# Nanobody variants against an NADPH-dependent FMN reductase

The target is an NADPH-dependent FMN reductase from Pseudomonadota.

Target sequence: MSLSVFALNCTLKPSPNDSSCELLLRQALGAFAERGAYGELLRAVDFNIKPGVSSDEGDGDDWPLLRSKILAADIFLLGTPIWLGHPSSVCQRVLERLDALLGETDDVGRMLSYGTVAGVAVVGNEDGAHHVSAQIFQGLNDLAFRWRPTP

Starting nanobody, numbered sequentially along the chain: EVQLVESGGGLVQPGRSLTLSCAASGFITRDSYMGWYRQAPGKQRELVALIVGHRTYYADSVKGRFTISRDNAKNSIYLQMNSLRPEDTALYYCAKRRYFFDPDDLDDVDYWGQGTQVTVSS

Here is the predicted structure of the unmutated complex.
């Protein structure tokens, strides 16, 4: 069957405002669709992502919804603009919530992220794009490494 | 299988209220771009209201009179229509969109309901 892709856009402005990061992610999803992979894209700021290090921070926290979509996907794409040489505050919030996955396993001892491959899409002007891309990629690589089948 | 089933349409007098319902199955409405569209005779289908996460958006022609909402337990969305006018007469459709980007771009709608007729007349 076809692979699934879930893209999360960490742009600062909510829908329906324009977003260069959304355009980049839609291009990536288009490339996957040409290879038969089904794609879905959401903006993180359209949801209430409470601060915290738990998988669920209680009433009003939408993170469990987004977490479920990430874990159900074969491929997870995290997109962010660059501000002051850093990922957006929205992206940082998402990364903080993702950290909870490091301590969670299923009934047979596998990481809950088992089988999901993560990727990064970064949009910025000339300032800091390389450094932010590398930092985010390394962090997601650590999470994706723990999500992949072990040798 | 994804299904969207609208209900609640009918004939009402101007100034009255009506509530439309859309029950969804095969996906979770809480994490989707859901909306109401309408099509009057001889006109193009147009966005009425959109809900995504905790955000709502309304067409200018209905702002202040219509309210979109979601009941997560019933996996349903609603459209509360107050102060109805004859120009609100249309076939109303529930929709799930892939992106919000251009609400007038109907090619971004993944699934449509069958529609429910609202007629506002004396």
């Amino acid at each position: 069957m076809s692979l699934s892709v879930f893209a999360l856009n960490c742009t600062l402005k909510p829908s329906p405002n324009d977003s260069s990061c959304e355009l980049l992610l839609r291009q990536a999803l288009g490339a996957f669709a040409e290879r038969g992979a089904y794609g879905e894209l959401l903006r993180a700021v359209d949801f209430n992502i409470k601060p915290g290090v738990s998988s669920d921070e209680g009433d009003g926290d939408d993170w469990p919804l987004l977490r479920s979509k990430i874990l159900a996907a074969d491929i997870f794409l995290l997109g962010t603009p660059i501000w002051l040489g850093h990922p957006s505050s929205v992206c940082q919030r998402v990364l903080e919530r993702l950290d909870a996955l490091l301590g969670e396993t299923d009934d047979v001892g596998r990481m809950l992220s088992y089988g999901t491959v993560a990727g990064v899409a970064v949009v910025g002007n000339e300032d800091g794009a390389h450094h932010v891309s590398a930092q985010i990629f390394q962090g997601l690589n650590d999470l994706a490494f723990r999500w992949r089948p072990t040798p | 299988e994804v299904q969207l089933v609208e209900s609640g349409g009918g004939l009402v007098q101007p100034g009255r209220s009506l509530t439309l319902s859309c029950a969804a199955s095969g996906f979770i409405t809480r994490d989707s771009y859901m909306g109401w569209y309408r099509q009057a005779p001889g006109k193009q289908r147009e966005l009425v209201a959109l809900i995504v996460g905790h955000r709502t958006y309304y067409a200018d022609s209905v702002k202040g009179r219509f309210t979109i909402s979601r009941d997560n337990a019933k996996n349903s969305i609603y459209l509360q229509m107050n102060s109805l006018r004859p120009e609100d007469t249309a076939l109303y459709y529930c929709a799930k969109r892939r992106y919000f980007f251009d609400p007038d771009d109907l090619d971004d709608v993944d699934y449509w309901g069958q529609g429910t007729q609202v007629t506002v007349s004396s």

All structures and outcomes here are computed predictions, with no experiment behind them.

## CDR2 and CDR1 around target Phe47

Introduce p.His54Ile and what you get is an improvement in predicted binding. In CDR2, His54 makes a backbone-to-backbone hydrogen bond with target Asp46 and leans on target Phe47. Isoleucine keeps the bond but loses the Phe47 contact in this model, so the contacts don't explain the gain. Ile54 joins the baseline, the best design so far, on which each step builds.

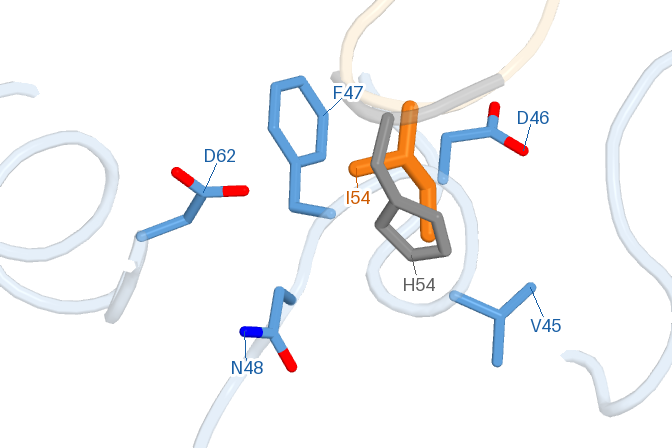
The p.His54Ile site, with the old side chain gray, the new one orange and target residues, including Asp46 and Phe47, blue. Dashes in these pictures mark polar contacts in a single prediction; the discussion ignores those that don't recur across predictions.

For the binder carrying p.Arg30Trp, the modelled association with the target is on par with the baseline. Arg30 in CDR1 touches target Leu65, and tryptophan also reaches target Phe47 and Asp62. Elsewhere, salt bridges from binder Arg55 to target Asp46 and binder Lys96 to target Glu40 disappear, perhaps cancelling the extra packing. Arg30 stays.

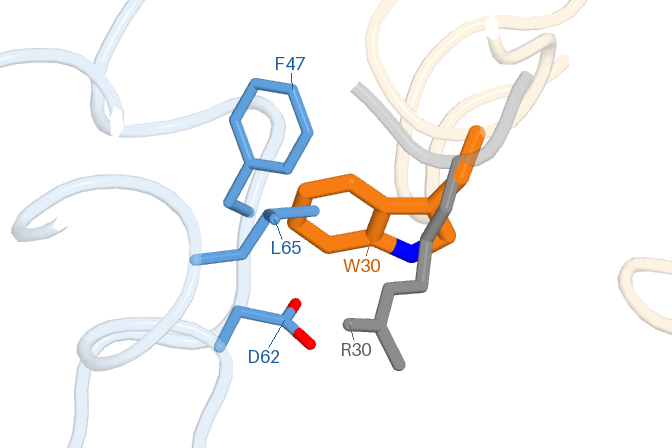
The p.Arg30Trp site with target Phe47, Asp62 and Leu65.

## CDR3 along the target strand at Leu41

Next comes p.Phe100Glu, and the computed verdict is beneficial. Phe100 rests on the target's Ser15 and Pro16 loop. Glutamate instead lies against target Glu22, Leu41 and Leu42, forming a salt bridge with Arg43 and a hydrogen bond to Asn9, while its backbone bonds to target Arg26 and the Leu41 backbone. Binder Ile54 also picks up target Phe47 and Asn48.

The new polar network probably anchors CDR3 well enough to outweigh the nearby negative charge of target Glu22. Glu100 is carried forward.

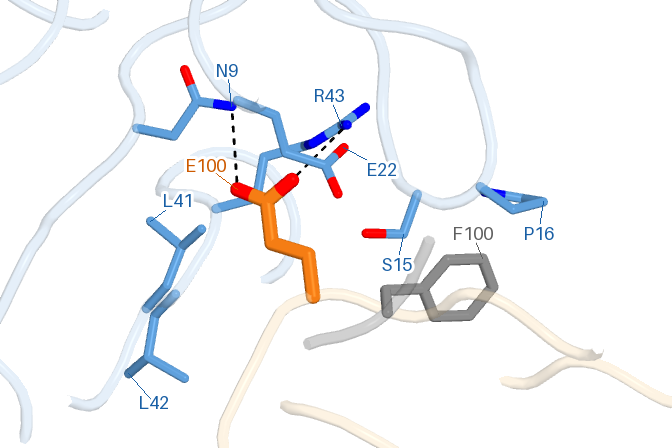
The p.Phe100Glu site with target Asn9, Ser15, Pro16, Glu22, Leu41 and Arg43.

Variant p.Tyr99Arg is predicted to behave as a severely compromised binder. Tyr99 spreads across target Arg26, Leu29, Glu40 and Leu41. Arginine retains only Arg26, placing two positive charges together. Lost ring packing and added repulsion are the likely costs, and Tyr99 stays.

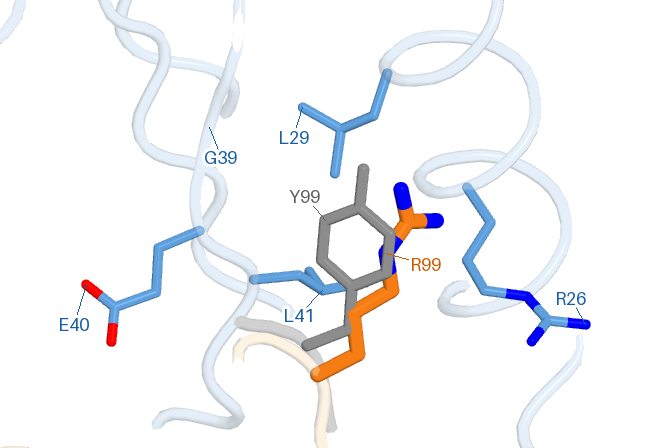
The p.Tyr99Arg site with target Arg26, Leu29, Glu40 and Leu41.

Introduce p.Arg98Val and you get a decline in predicted binding. Arg98 runs along target Tyr38, Gly39 and Glu40 and pairs its backbone with that of Leu41. Valine only grazes Leu41, and the salt bridges of binder Arg55 and Lys96 are lost. A short, branched side chain may fit this strand poorly. The baseline keeps Arg98.

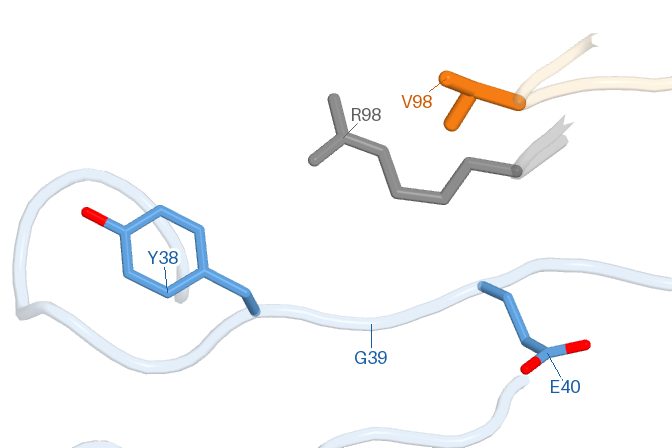
The p.Arg98Val site with target Tyr38, Gly39 and Glu40.

## Target Asp46 and the neighboring strand

With p.Arg55Lys, the modelled association is strongly disfavored relative to the baseline. Arg55 in CDR2 touches target Pro14, hydrogen-bonds to the Val45 backbone and forms a salt bridge with Asp46. Lysine keeps just the Pro14 contact. Positive charge alone seems insufficient, probably because arginine's broad guanidinium group can donate hydrogen bonds to several partners at once. Arg55 stays.

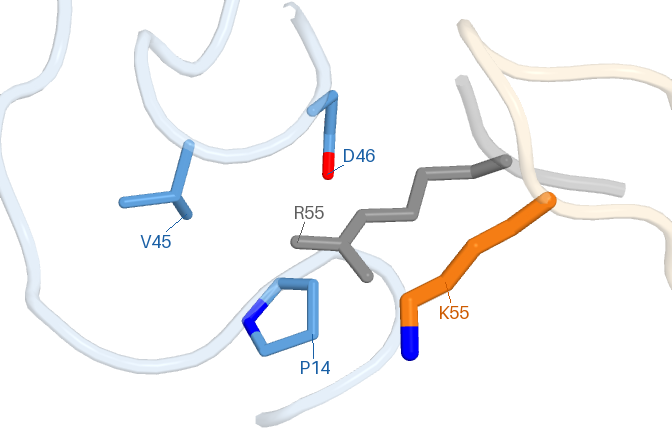
The p.Arg55Lys site with target Pro14, Val45 and Asp46.

For p.Gly53Val, the computed verdict is highly detrimental. Gly53 in CDR2 sits just within reach of target Asp46, Phe47 and Asp62. Valine presses against Phe47, but binder Val52 and Ile54 both lose that ring, and Ile54 loses its backbone bond to Asp46. The added bulk appears to disturb the loop, so glycine remains.

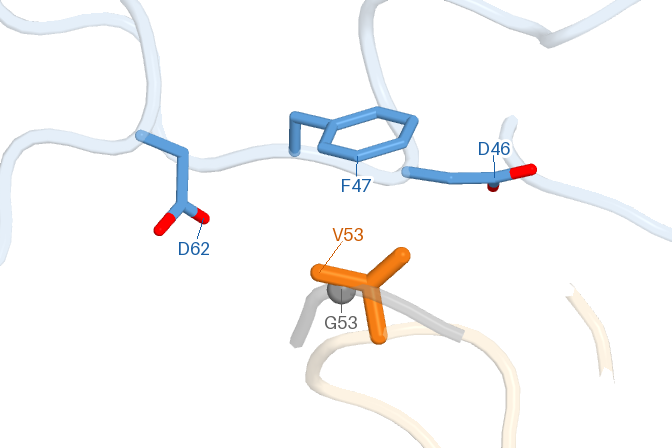
The p.Gly53Val site with target Asp46, Phe47 and Asp62.

Back in CDR3, p.Arg98Leu behaves in the prediction as a binder equivalent to the baseline. Like valine, leucine gives up the contacts with target Tyr38 through Glu40 and only brushes Leu41. This time binder Glu100 gains a backbone hydrogen bond to target Ser15, and binder Phe101 meets target Asn17 and Asp18. Those gains may compensate, which would explain why the same local losses cost more with valine. Arg98 is retained.

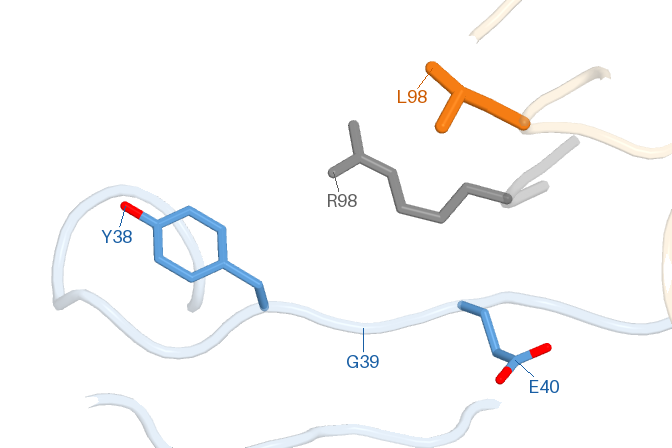
The p.Arg98Leu site with target Tyr38, Gly39 and Glu40.

Put in p.Gly53Arg and what you get is a steep decline in predicted binding. Where glycine makes little contact, arginine lies against target Phe47 and forms a salt bridge with Asp62, while binder Glu100 loses its backbone bond to target Arg26. These contacts hardly explain so large a drop. The loop may need glycine's small size or backbone freedom, and the mutation is set aside.

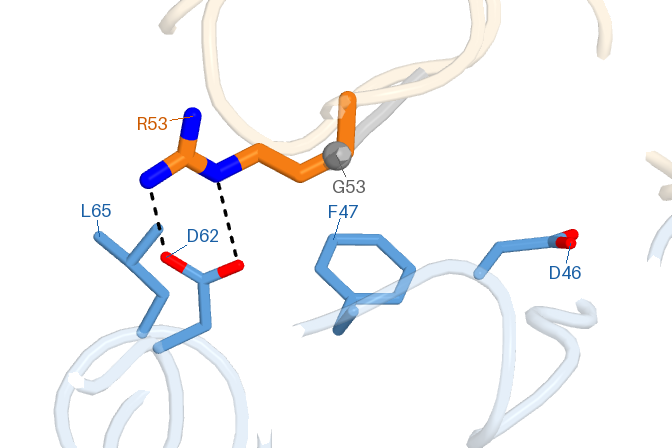
The p.Gly53Arg site with target Asp46, Phe47, Asp62 and Leu65.

For the binder carrying p.Arg55His, predicted association is heavily disfavored relative to the baseline. This variant cannot be placed reliably on the target, so its contacts are unknown. Histidine is shorter than arginine and mostly neutral, and plausibly cannot reproduce the bonds to target Val45 and Asp46. The baseline is unchanged.

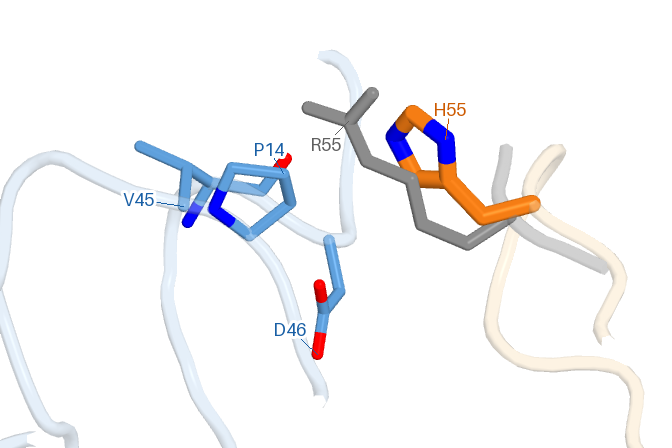
The p.Arg55His variant laid onto the earlier design's pose, with target Pro14, Val45 and Asp46.

The next step is p.Gly53Tyr; computed verdict, highly detrimental. Tyrosine reaches target Asp62, but binder Ile54 loses its backbone bond to target Asp46 and its contacts with Phe47 and Asn48. Branched, charged and aromatic replacements all fare badly, suggesting that this loop has little tolerance for a side chain here. Gly53 stays.

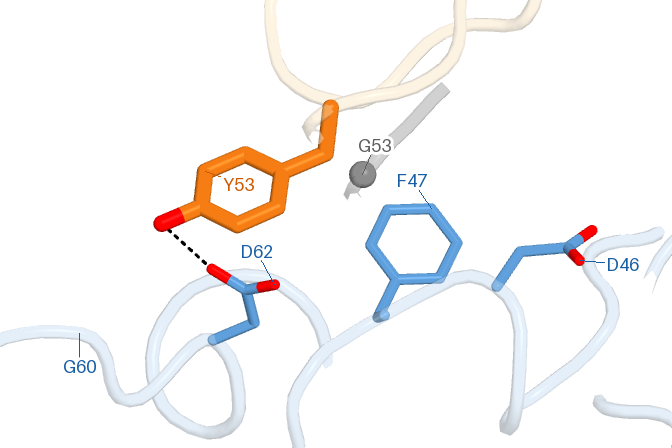
The p.Gly53Tyr site with target Asp46, Phe47, Gly60 and Asp62.

Variant p.Tyr33Arg is modelled as a compromised binder. Tyr33 in CDR1 sits against target Leu42 and hydrogen-bonds to both the Arg43 backbone and Asp46. Arginine trades these for a bond to the target Leu41 backbone. A rigid ring with a polar tip seems better suited to this mixed surface, and Tyr33 is kept.

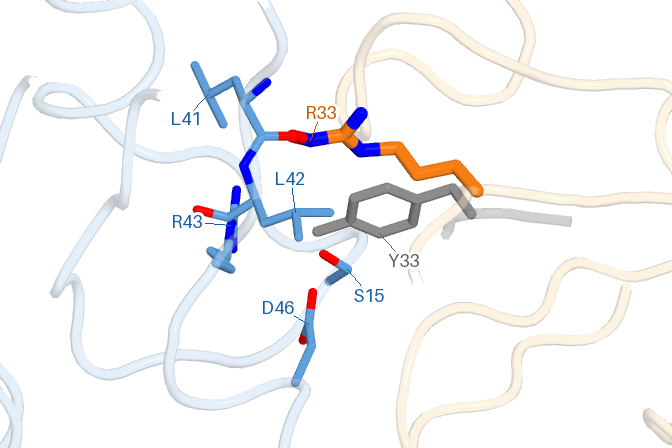
The p.Tyr33Arg site with target Leu41, Leu42, Arg43 and Asp46.

Introduce p.Arg55Ser and predicted binding declines. Serine loses target Pro14, the Val45 backbone bond and the salt bridge, yet still touches and hydrogen-bonds to Asp46. That remaining link may be why the penalty is milder than with lysine, which keeps the charge but loses Asp46. Arg55 remains in the baseline.

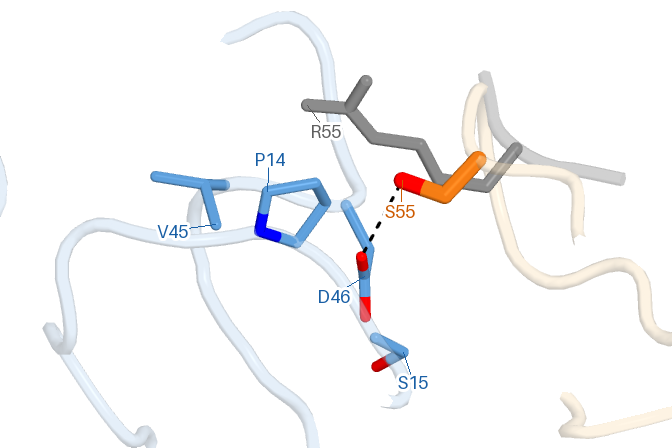
The p.Arg55Ser site with target Pro14, Ser15, Val45 and Asp46.

## Charged sites at target Arg43 and Lys69

With p.Glu100Lys, the modelled association is strongly disfavored relative to the baseline. Lysine abandons glutamate's network with target Asn9, Leu41 and Arg43 and settles on Ser15 and Pro16, as phenylalanine does. Binder Arg98 also loses its backbone pairing with target Leu41. Neither alternative occupies the site by Arg43, which suggests that an acidic group holds the loop there. Glu100 stays.

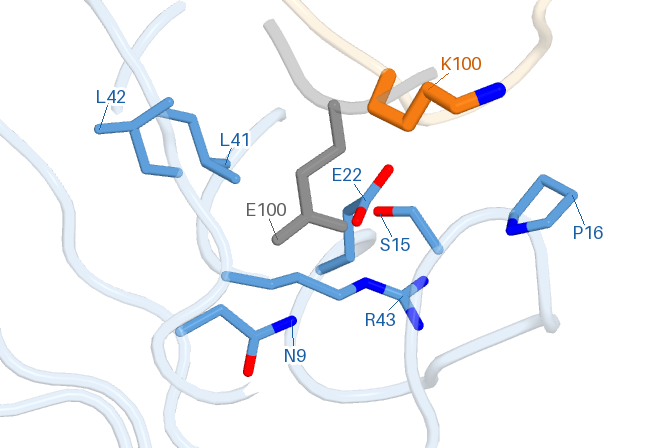
The p.Glu100Lys site with target Asn9, Ser15, Pro16, Leu41 and Arg43.

For p.Asp31Ala, the computed verdict is beneficial. Asp31 in CDR1 contacts Leu65 and Lys69 on a target helix and forms a salt bridge with the lysine. Alanine keeps both contacts without the bridge, and binder Ile28 now reaches Leu65 too. Nonpolar packing may be worth more here than the ion pair, whose charges must shed water to meet. Ala31 enters the baseline.

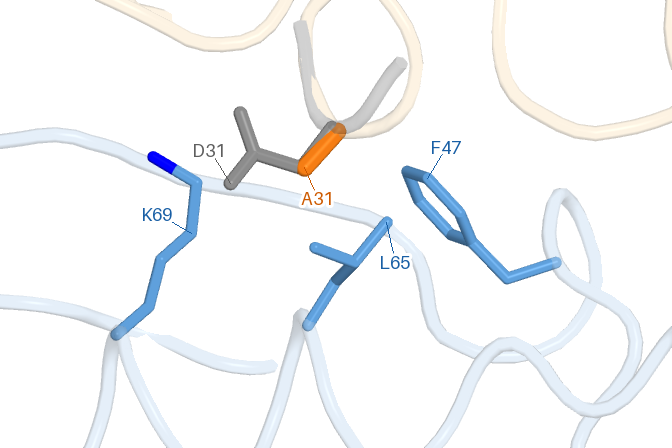
The p.Asp31Ala site with target Phe47, Leu65 and Lys69.

## The interface as a whole

The best design is p.His54Ile + p.Phe100Glu + p.Asp31Ala. It is predicted to bind far better than the start, with moderate confidence in the modelled interface.

Its sequence: EVQLVESGGGLVQPGRSLTLSCAASGFITRASYMGWYRQAPGKQRELVALIVGIRTYYADSVKGRFTISRDNAKNSIYLQMNSLRPEDTALYYCAKRRYEFDPDDLDDVDYWGQGTQVTVSS

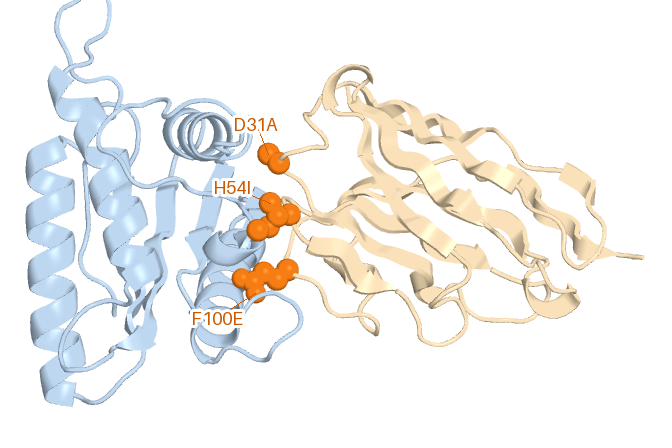
The whole final complex, with the target pale blue, the binder pale orange and side chains that differ from the start as orange spheres.

In CDR3, the predictions favor glutamate at 100, facing target Arg43 and Asn9, and tyrosine at 99, covering target Arg26, Leu29 and Leu41. Binder position 98 is more forgiving, accepting arginine or leucine, though valine does worse.

Around target Asp46, they favor binder Tyr33 and Arg55 for their hydrogen bonds, isoleucine over histidine at 54, and glycine at 53. Beside target Leu65, small nonpolar alanine is preferred to aspartate at binder position 31.

The predictions argue against positive charge at binder positions 99 and 100, bulk at 53, arginine at 33, and replacing Arg55, even with lysine.